Scientist: The target is the small subunit of phosphomevalonate dehydratase from the TACK group.

Target sequence: MRLRCRRVVGGRGEGEAVVSKKPLSFLEGVDVKTGVIIDPELEAVGETVSGKVLVFPWCRGSTVGTYAIYGLASNGVAPSAMVCVEADIVSAVGCAMAGIPLVHRVERNPLTVIRSGDYVVVDADRGVVEVMSRRLGKRSRRL

Starting minibinder: MNLSSITEEEAKELEKILKKKFKGVKPIFKDEKDFLRRKEELKKAVRLIGEDEGYTEEVIEILKNMFVNVDKWNYGRQLQ

This is the structural model for those sequences.
Amino acid sequence: MRLRCRRVVGGRGEGEAVVSKKPLSFLEGVDVKTGVIIDPELEAVGETVSGKVLVFPWCRGSTVGTYAIYGLASNGVAPSAMVCVEADIVSAVGCAMAGIPLVHRVERNPLTVIRSGDYVVVDADRGVVEVMSRRLGKRSRRL
Amino acid sequence: MNLSSITEEEAKELEKILKKKFKGVKPIFKDEKDFLRRKEELKKAVRLIGEDEGYTEEVIEILKNMFVNVDKWNYGRQLQ
């Protein structure tokens, strides 16, 4: 599945998707040392964002979360890319400084068309998100 | 705290809190050229989401002071 989107921060990143249907606080909801989601209100609690494509609506909470995003990159546990329903100032600034590709305003709601574990390619420079089902990537296609 | 319109005094106080909370966070940019490139990407990103660039300048200064070893790559130089 190939989806058009809008660039916020340039670059290309890919990996398994981690999807949070609720807004995320990088300051309070993610361990900056490990990249693990620690907010118990999120269905993705316990999953790491490190090397993943993080899919979520927008950041919530303090704009200090900008520095938490940068801290993830400094610690080597940042997402490979981020996909927002609609990017906010925290994600935009944090991703730009951290060098994390960021897109938003995907032509279909990314929270419904991307499942955790799907393989996702984010090409922010071209404004494209490619979604490959985990089953389709595991020889299920031989059926 | 809303970082989109903080004063210089508030920024300095925030910097102290963040340095304590994010102890051990190291710069991820190679040199001044890489930092300037990320700064321009930040300004572009803020414009692309339709936000006020006022937040950008204050955040850039805080990040520069917290996450960049200015002595390492800007040996004896003043702030730009």

All structures and outcomes here are computed, not measured.

In the first trial, the binder gets arginine in place of Lys26, valine in place of Phe29 and phenylalanine in place of Tyr55. What happens?

Colleague: The modelled interface deteriorates sharply, leaving no reliable pose. Originally, Lys26's backbone hydrogen-bonds to target Ser74, Phe29 rests against target Tyr70, and Tyr55 hydrogen-bonds to target Thr66. Losing Phe29's ring or Tyr55's hydroxyl might matter, but neither is tested alone.

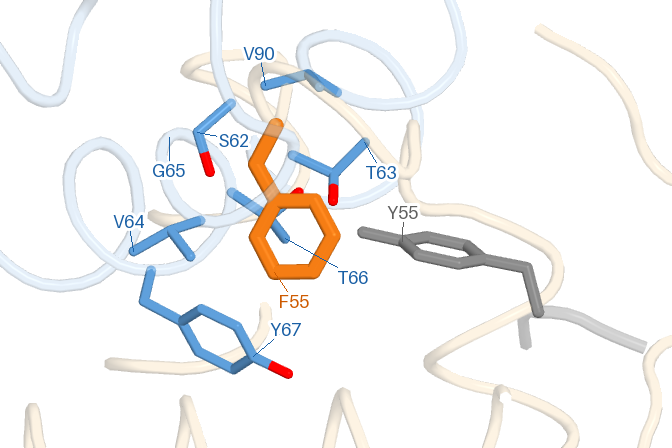
Phenylalanine in place of Tyr55, overlaid on the earlier pose near target Thr66, with the old side chain gray, the new orange and target residues blue. The close-ups each come from a single predicted structure, whose polar contacts are dashed; the text follows the consensus of the predictions, so the two can differ.

Scientist: What about arginine in place of Glu40, glutamate in place of Asp52 and glutamine in place of Glu53?

Colleague: The modelled interface improves, making this the parent for subsequent mutations. None of these second-helix positions had a steady contact. Now the pose shifts and Glu52 forms salt bridges with target Arg6 and Arg105, plausibly through its longer reach. Gln53 grazes target Ala87, while Arg40 stays unengaged. The credit cannot be divided.

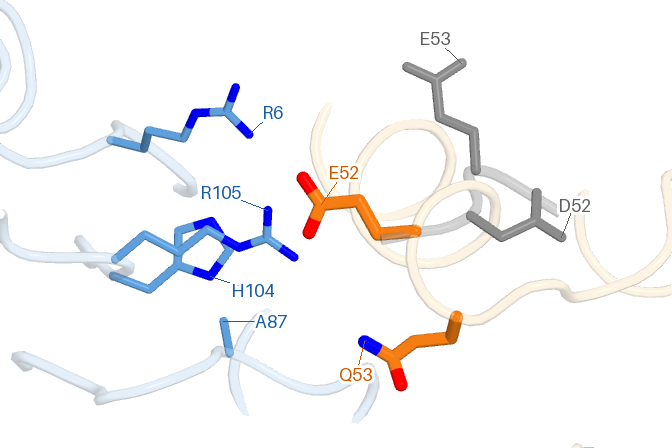
Glutamate in place of Asp52 and glutamine in place of Glu53, near target Arg6, Ala87 and Arg105, with the old binder overlaid on the new pose.

Scientist: And glutamate in place of Met1, with lysine in place of Glu52?

Colleague: The modelled interface deteriorates severely, with no dependable pose. In the parent, Met1 touches target Trp58 and Glu52 pairs with two target arginines. Those could repel lysine, though the other mutation may contribute.

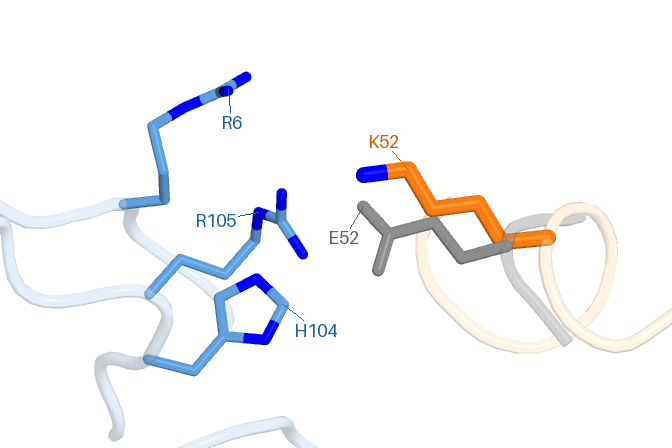
Lysine in place of Glu52, near target Arg6 and Arg105.

Scientist: How do leucine in place of Lys21, tryptophan in place of Ala45 and valine in place of Phe67 fare?

Colleague: There is a large deterioration in the modelled interface, and the binder's placement becomes uncertain. Previously, Lys21 meets target Val64 and Tyr67, Ala45 meets target Ala92, and Phe67 meets target Thr66, Val93 and Met97. Tryptophan may crowd its site while valine leaves a gap.

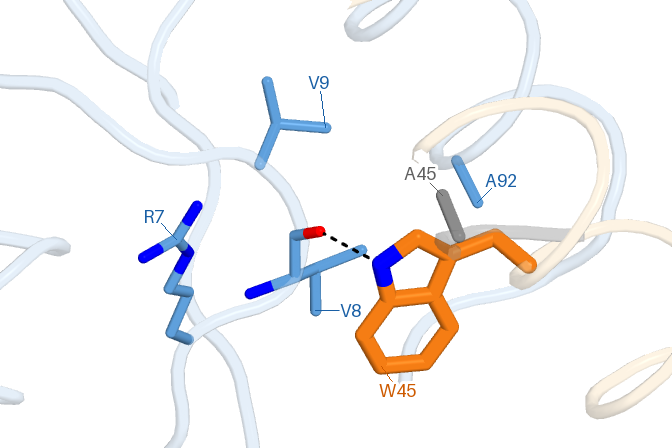
Tryptophan in place of Ala45, near target Val8 and Ala92.

Scientist: What does lysine in place of Ala45 do alone?

Colleague: The modelled interface deteriorates greatly, and no trustworthy pose emerges. Alanine's spot against target Ala92 probably cannot accommodate a long, charged side chain.

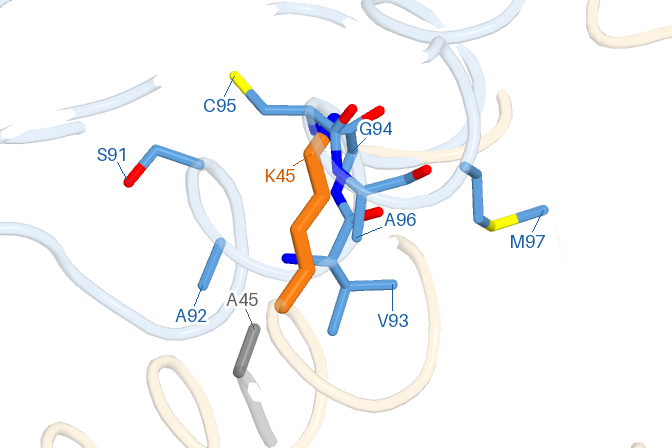
Lysine in place of Ala45, overlaid on the earlier pose near target Ala92.

Scientist: And tyrosine in place of Leu14, with lysine in place of Arg38?

Colleague: This pair improves the modelled interface and is carried forward. Leu14, in the first helix, touches target Thr63 and Val64. Tyrosine meets target Thr63 and Ile89 and hydrogen-bonds to Thr66, which leucine's side chain cannot do. Lys38 gives up arginine's hydrogen bonds to the target backbone at Met97 and Ala98. Either mutation could be responsible.

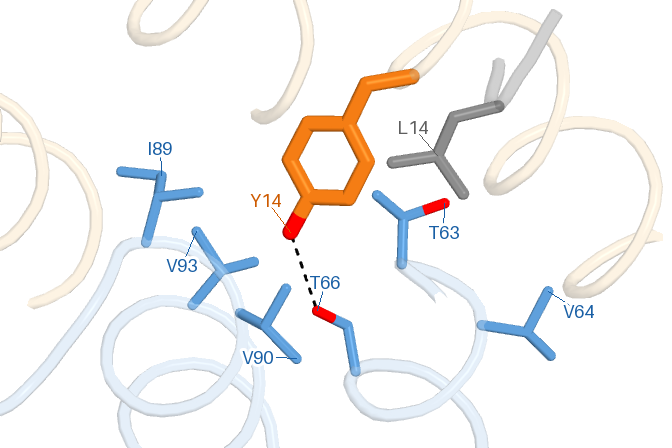
Tyrosine in place of Leu14, near target Thr63, Thr66 and Ile89.

Scientist: What about leucine in place of Asp71?

Colleague: The modelled interface improves greatly, giving a new parent. Aspartate, in the third helix, only brushes target Met97, whereas leucine packs against it. A hydrophobic neighbor probably suits methionine better than a charge does. Meanwhile, binder Tyr14 switches its hydrogen bond to the backbone of target Thr63.

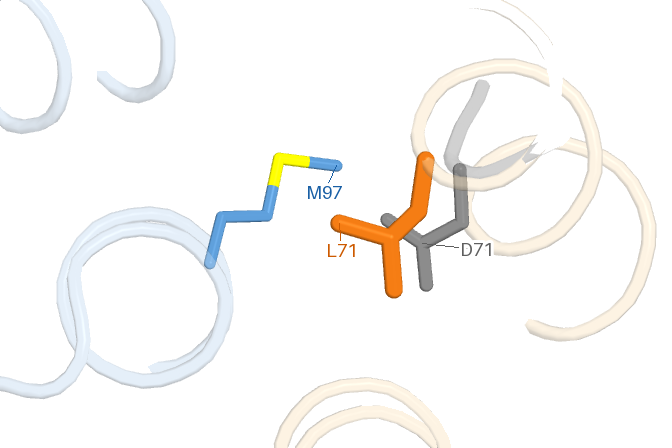
Leucine in place of Asp71, near target Met97.

Scientist: And leucine in place of Gln53, with phenylalanine in place of Tyr55?

Colleague: The modelled interface is essentially unchanged, so the parent stays. Leucine loses glutamine's hydrogen bond to the backbone of target Ala87, while phenylalanine keeps tyrosine's contact with target Ile89. That bond and tyrosine's hydroxyl both seem dispensable here.

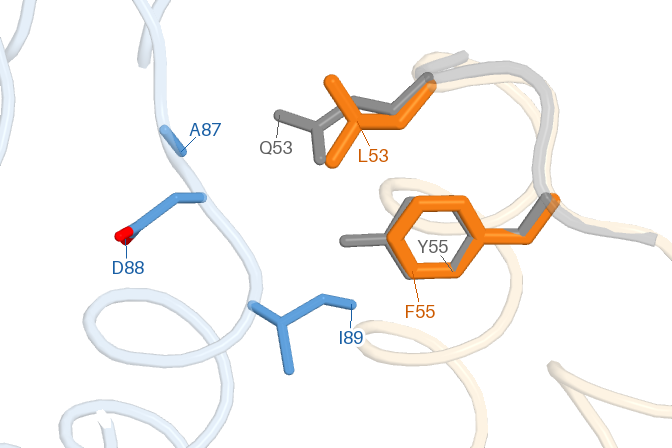
Leucine in place of Gln53 and phenylalanine in place of Tyr55, near target Ala87 and Ile89.

Scientist: What follows from glutamate in place of Leu18, valine in place of Phe29 and aspartate in place of Asn74?

Colleague: The modelled interface deteriorates steeply. Position 18 trades packing against target Val64 for contact and a hydrogen bond with target Tyr67. Position 29 loses its faint touch on target Tyr70, while position 74 keeps its hydrogen bond there. Partly burying new charges may be costly.

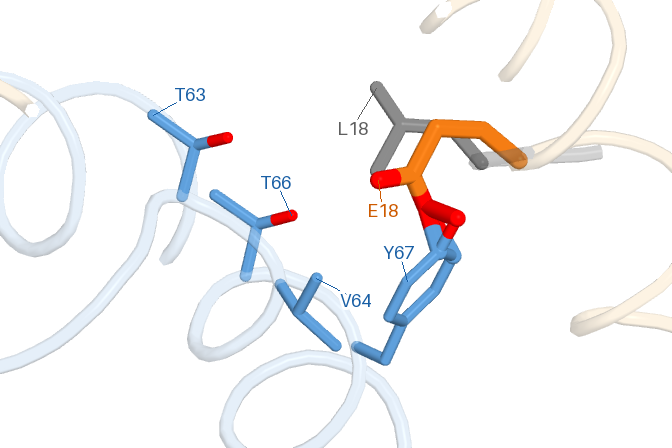
Glutamate in place of Leu18, near target Val64 and Tyr67.

Scientist: And valine in place of Ala45, arginine in place of Val46 and phenylalanine in place of Leu71?

Colleague: The modelled interface deteriorates heavily, without a credible pose. In the parent, Ala45 meets target Ala92, Val46 skims target Ile89 and Val93, and Leu71 meets target Met97. All three replacements are larger, suggesting crowding, and arginine brings charge to a hydrophobic surface.

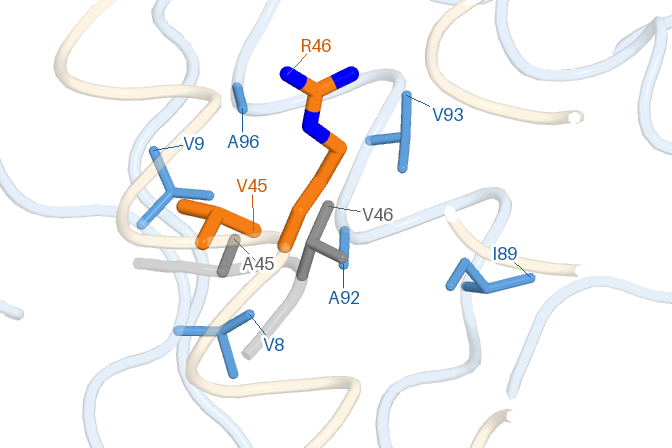
Valine in place of Ala45 and arginine in place of Val46, near target Ile89, Ala92 and Val93.

Scientist: How about leucine in place of Met1, asparagine in place of Tyr14 and histidine in place of Phe22?

Colleague: The modelled interface holds about level, and the parent stands. Position 1 loses a marginal contact with target Thr63, to which position 14 still hydrogen-bonds. Histidine loses phenylalanine's contact with target Met97 but retains target Tyr67 and Tyr70, so its ring may suffice.

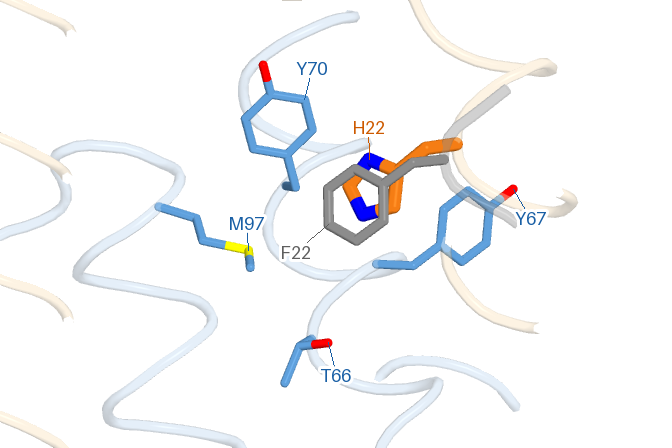
Histidine in place of Phe22, near target Tyr67, Tyr70 and Met97.

Scientist: And valine in place of Ile28, with leucine in place of Ile49?

Colleague: Little changes in the modelled interface, and neither is kept. Both similar side chains preserve the old contacts: Val28 with target Tyr70, Ala73 and Ser74, and Leu49 with target Val8, Ala87, Asp88 and Ile89.

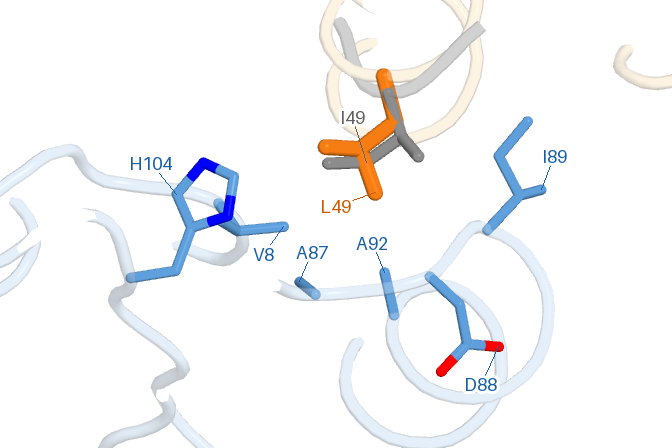
Leucine in place of Ile49, near target Val8 and Ile89.

Scientist: What does methionine in place of Tyr14 do?

Colleague: It leaves the modelled interface about the same, so tyrosine stays. Methionine still lies against target Thr63 without the hydrogen bond, suggesting that packing is enough.

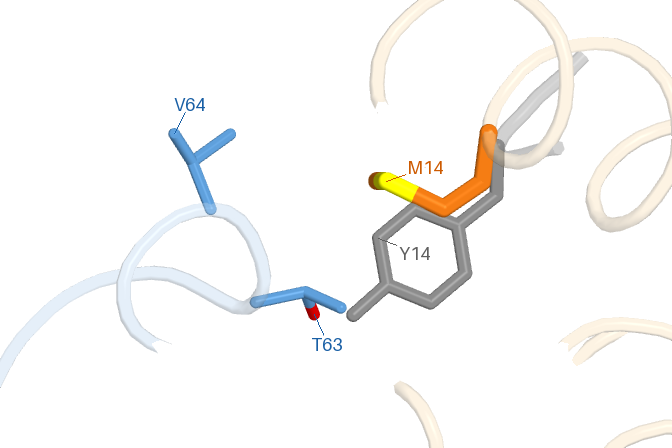
Methionine in place of Tyr14, near target Thr63 and Val64.

Scientist: And alanine in place of Pro27?

Colleague: The modelled interface hardly changes, and proline remains. Either residue at this loop position only grazes target Tyr70.

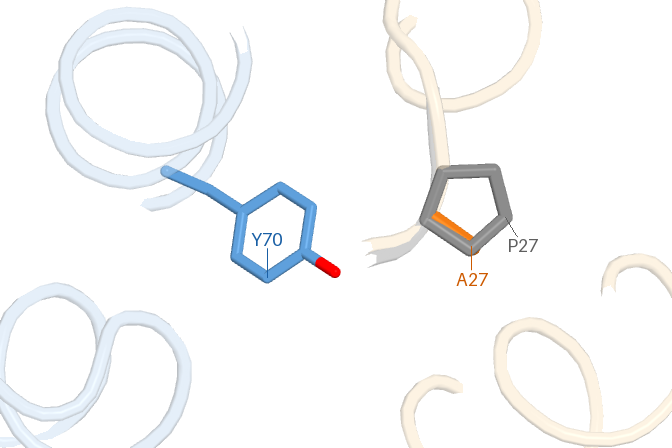
Alanine in place of Pro27, near target Tyr70.

Scientist: What about tryptophan in place of Lys21, isoleucine in place of Phe29 and tryptophan in place of Ile49?

Colleague: The modelled interface deteriorates sharply. Trp21 keeps target Tyr67 and adds Leu27 and Val64, while position 29 still brushes target Tyr70. But Trp49 loses target Val8 and Ala87, and binder Leu3 and Tyr14 lose target Thr63. The bulky rings may disturb the fit.

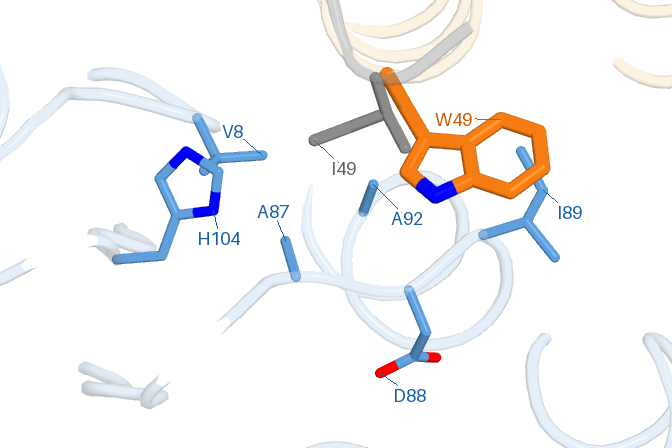
Tryptophan in place of Ile49, near target Val8, Asp88 and Ile89.

Scientist: And asparagine in place of Val25, with threonine in place of Lys38?

Colleague: The modelled interface is comparable, so neither is adopted. Asn25 exchanges packing against target Tyr67 for a hydrogen bond to its backbone, perhaps an even trade. Thr38 touches target Met97, as lysine does.

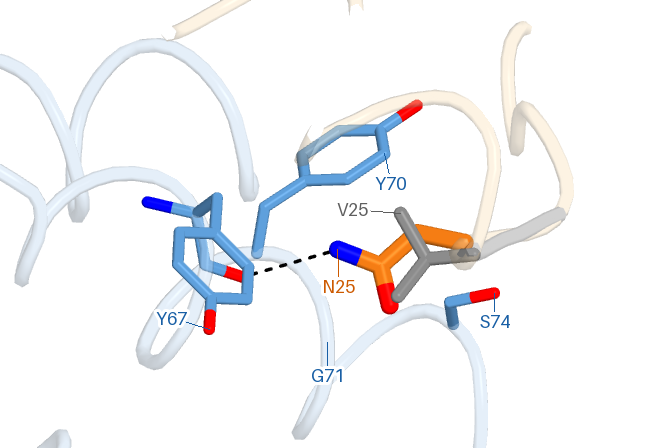
Asparagine in place of Val25, near target Tyr67, Tyr70 and Gly71.

Scientist: How do isoleucine in place of Leu3, aspartate in place of Glu41 and tyrosine in place of Glu52 fare?

Colleague: The modelled interface stays roughly level, and the parent is retained. Ile3 largely loses leucine's packing against target Thr63 and Ile89, and Asp41 loses the salt bridge to target Arg7. Tyr52 replaces glutamate's salt bridges with packing against target His104 and Arg105. The contacts do not fully explain why these losses are tolerated.

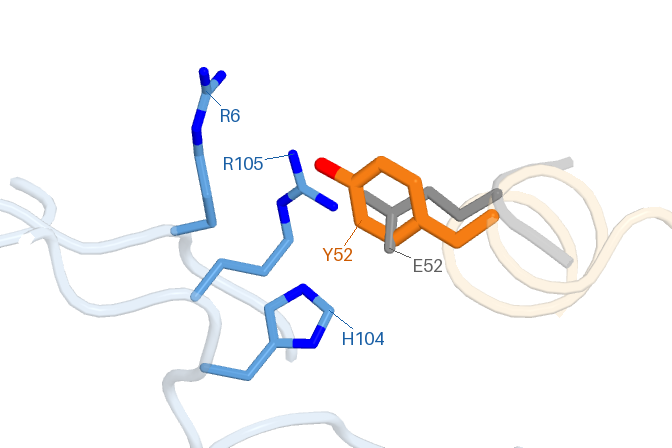
Tyrosine in place of Glu52, near target Arg6, His104 and Arg105.

Scientist: Which design is best overall?

Colleague: The one from the seventh trial, carrying Tyr14, Lys38, Arg40, Glu52, Gln53 and Leu71. Its modelled interface is confidently predicted and greatly improved over the start.

Final sequence: MNLSSITEEEAKEYEKILKKKFKGVKPIFKDEKDFLRKKRELKKAVRLIGEEQGYTEEVIEILKNMFVNVLKWNYGRQLQ

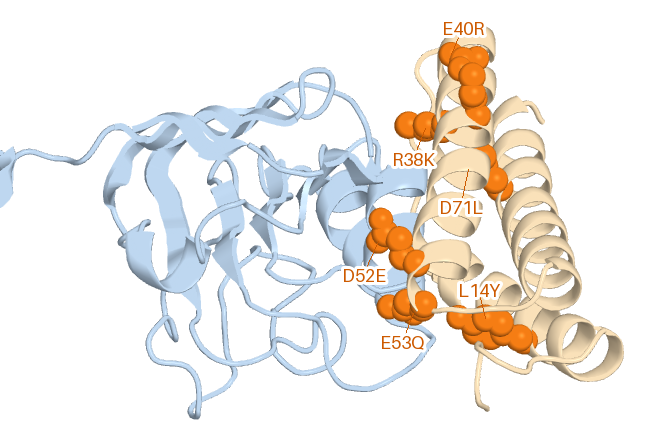
The final complex, with the target pale blue, the binder pale orange and side chains that differ from the start as orange spheres.

Scientist: What does this target want from a binder?

Colleague: The predictions favor hydrophobic cover over target Ile89, Val93 and Met97. Binder Leu71 has the clearest support, with Leu42 and Phe67 sharing that surface. They also favor a small residue at binder position 45, aliphatic side chains at 28 and 49, and plausibly a ring at 22 against target Tyr67 and Tyr70. Binder position 14 accepts varied side chains that reach target Thr63, and 52 accepts glutamate or tyrosine beside target Arg105.

They disfavor lysine at binder position 45. With less certainty, because the mutations come in groups, they also argue against other bulk there, tryptophan at 21 or 49, positive charge at 46 or 52, negative charge at 18, and shrinking Phe29 or Phe67.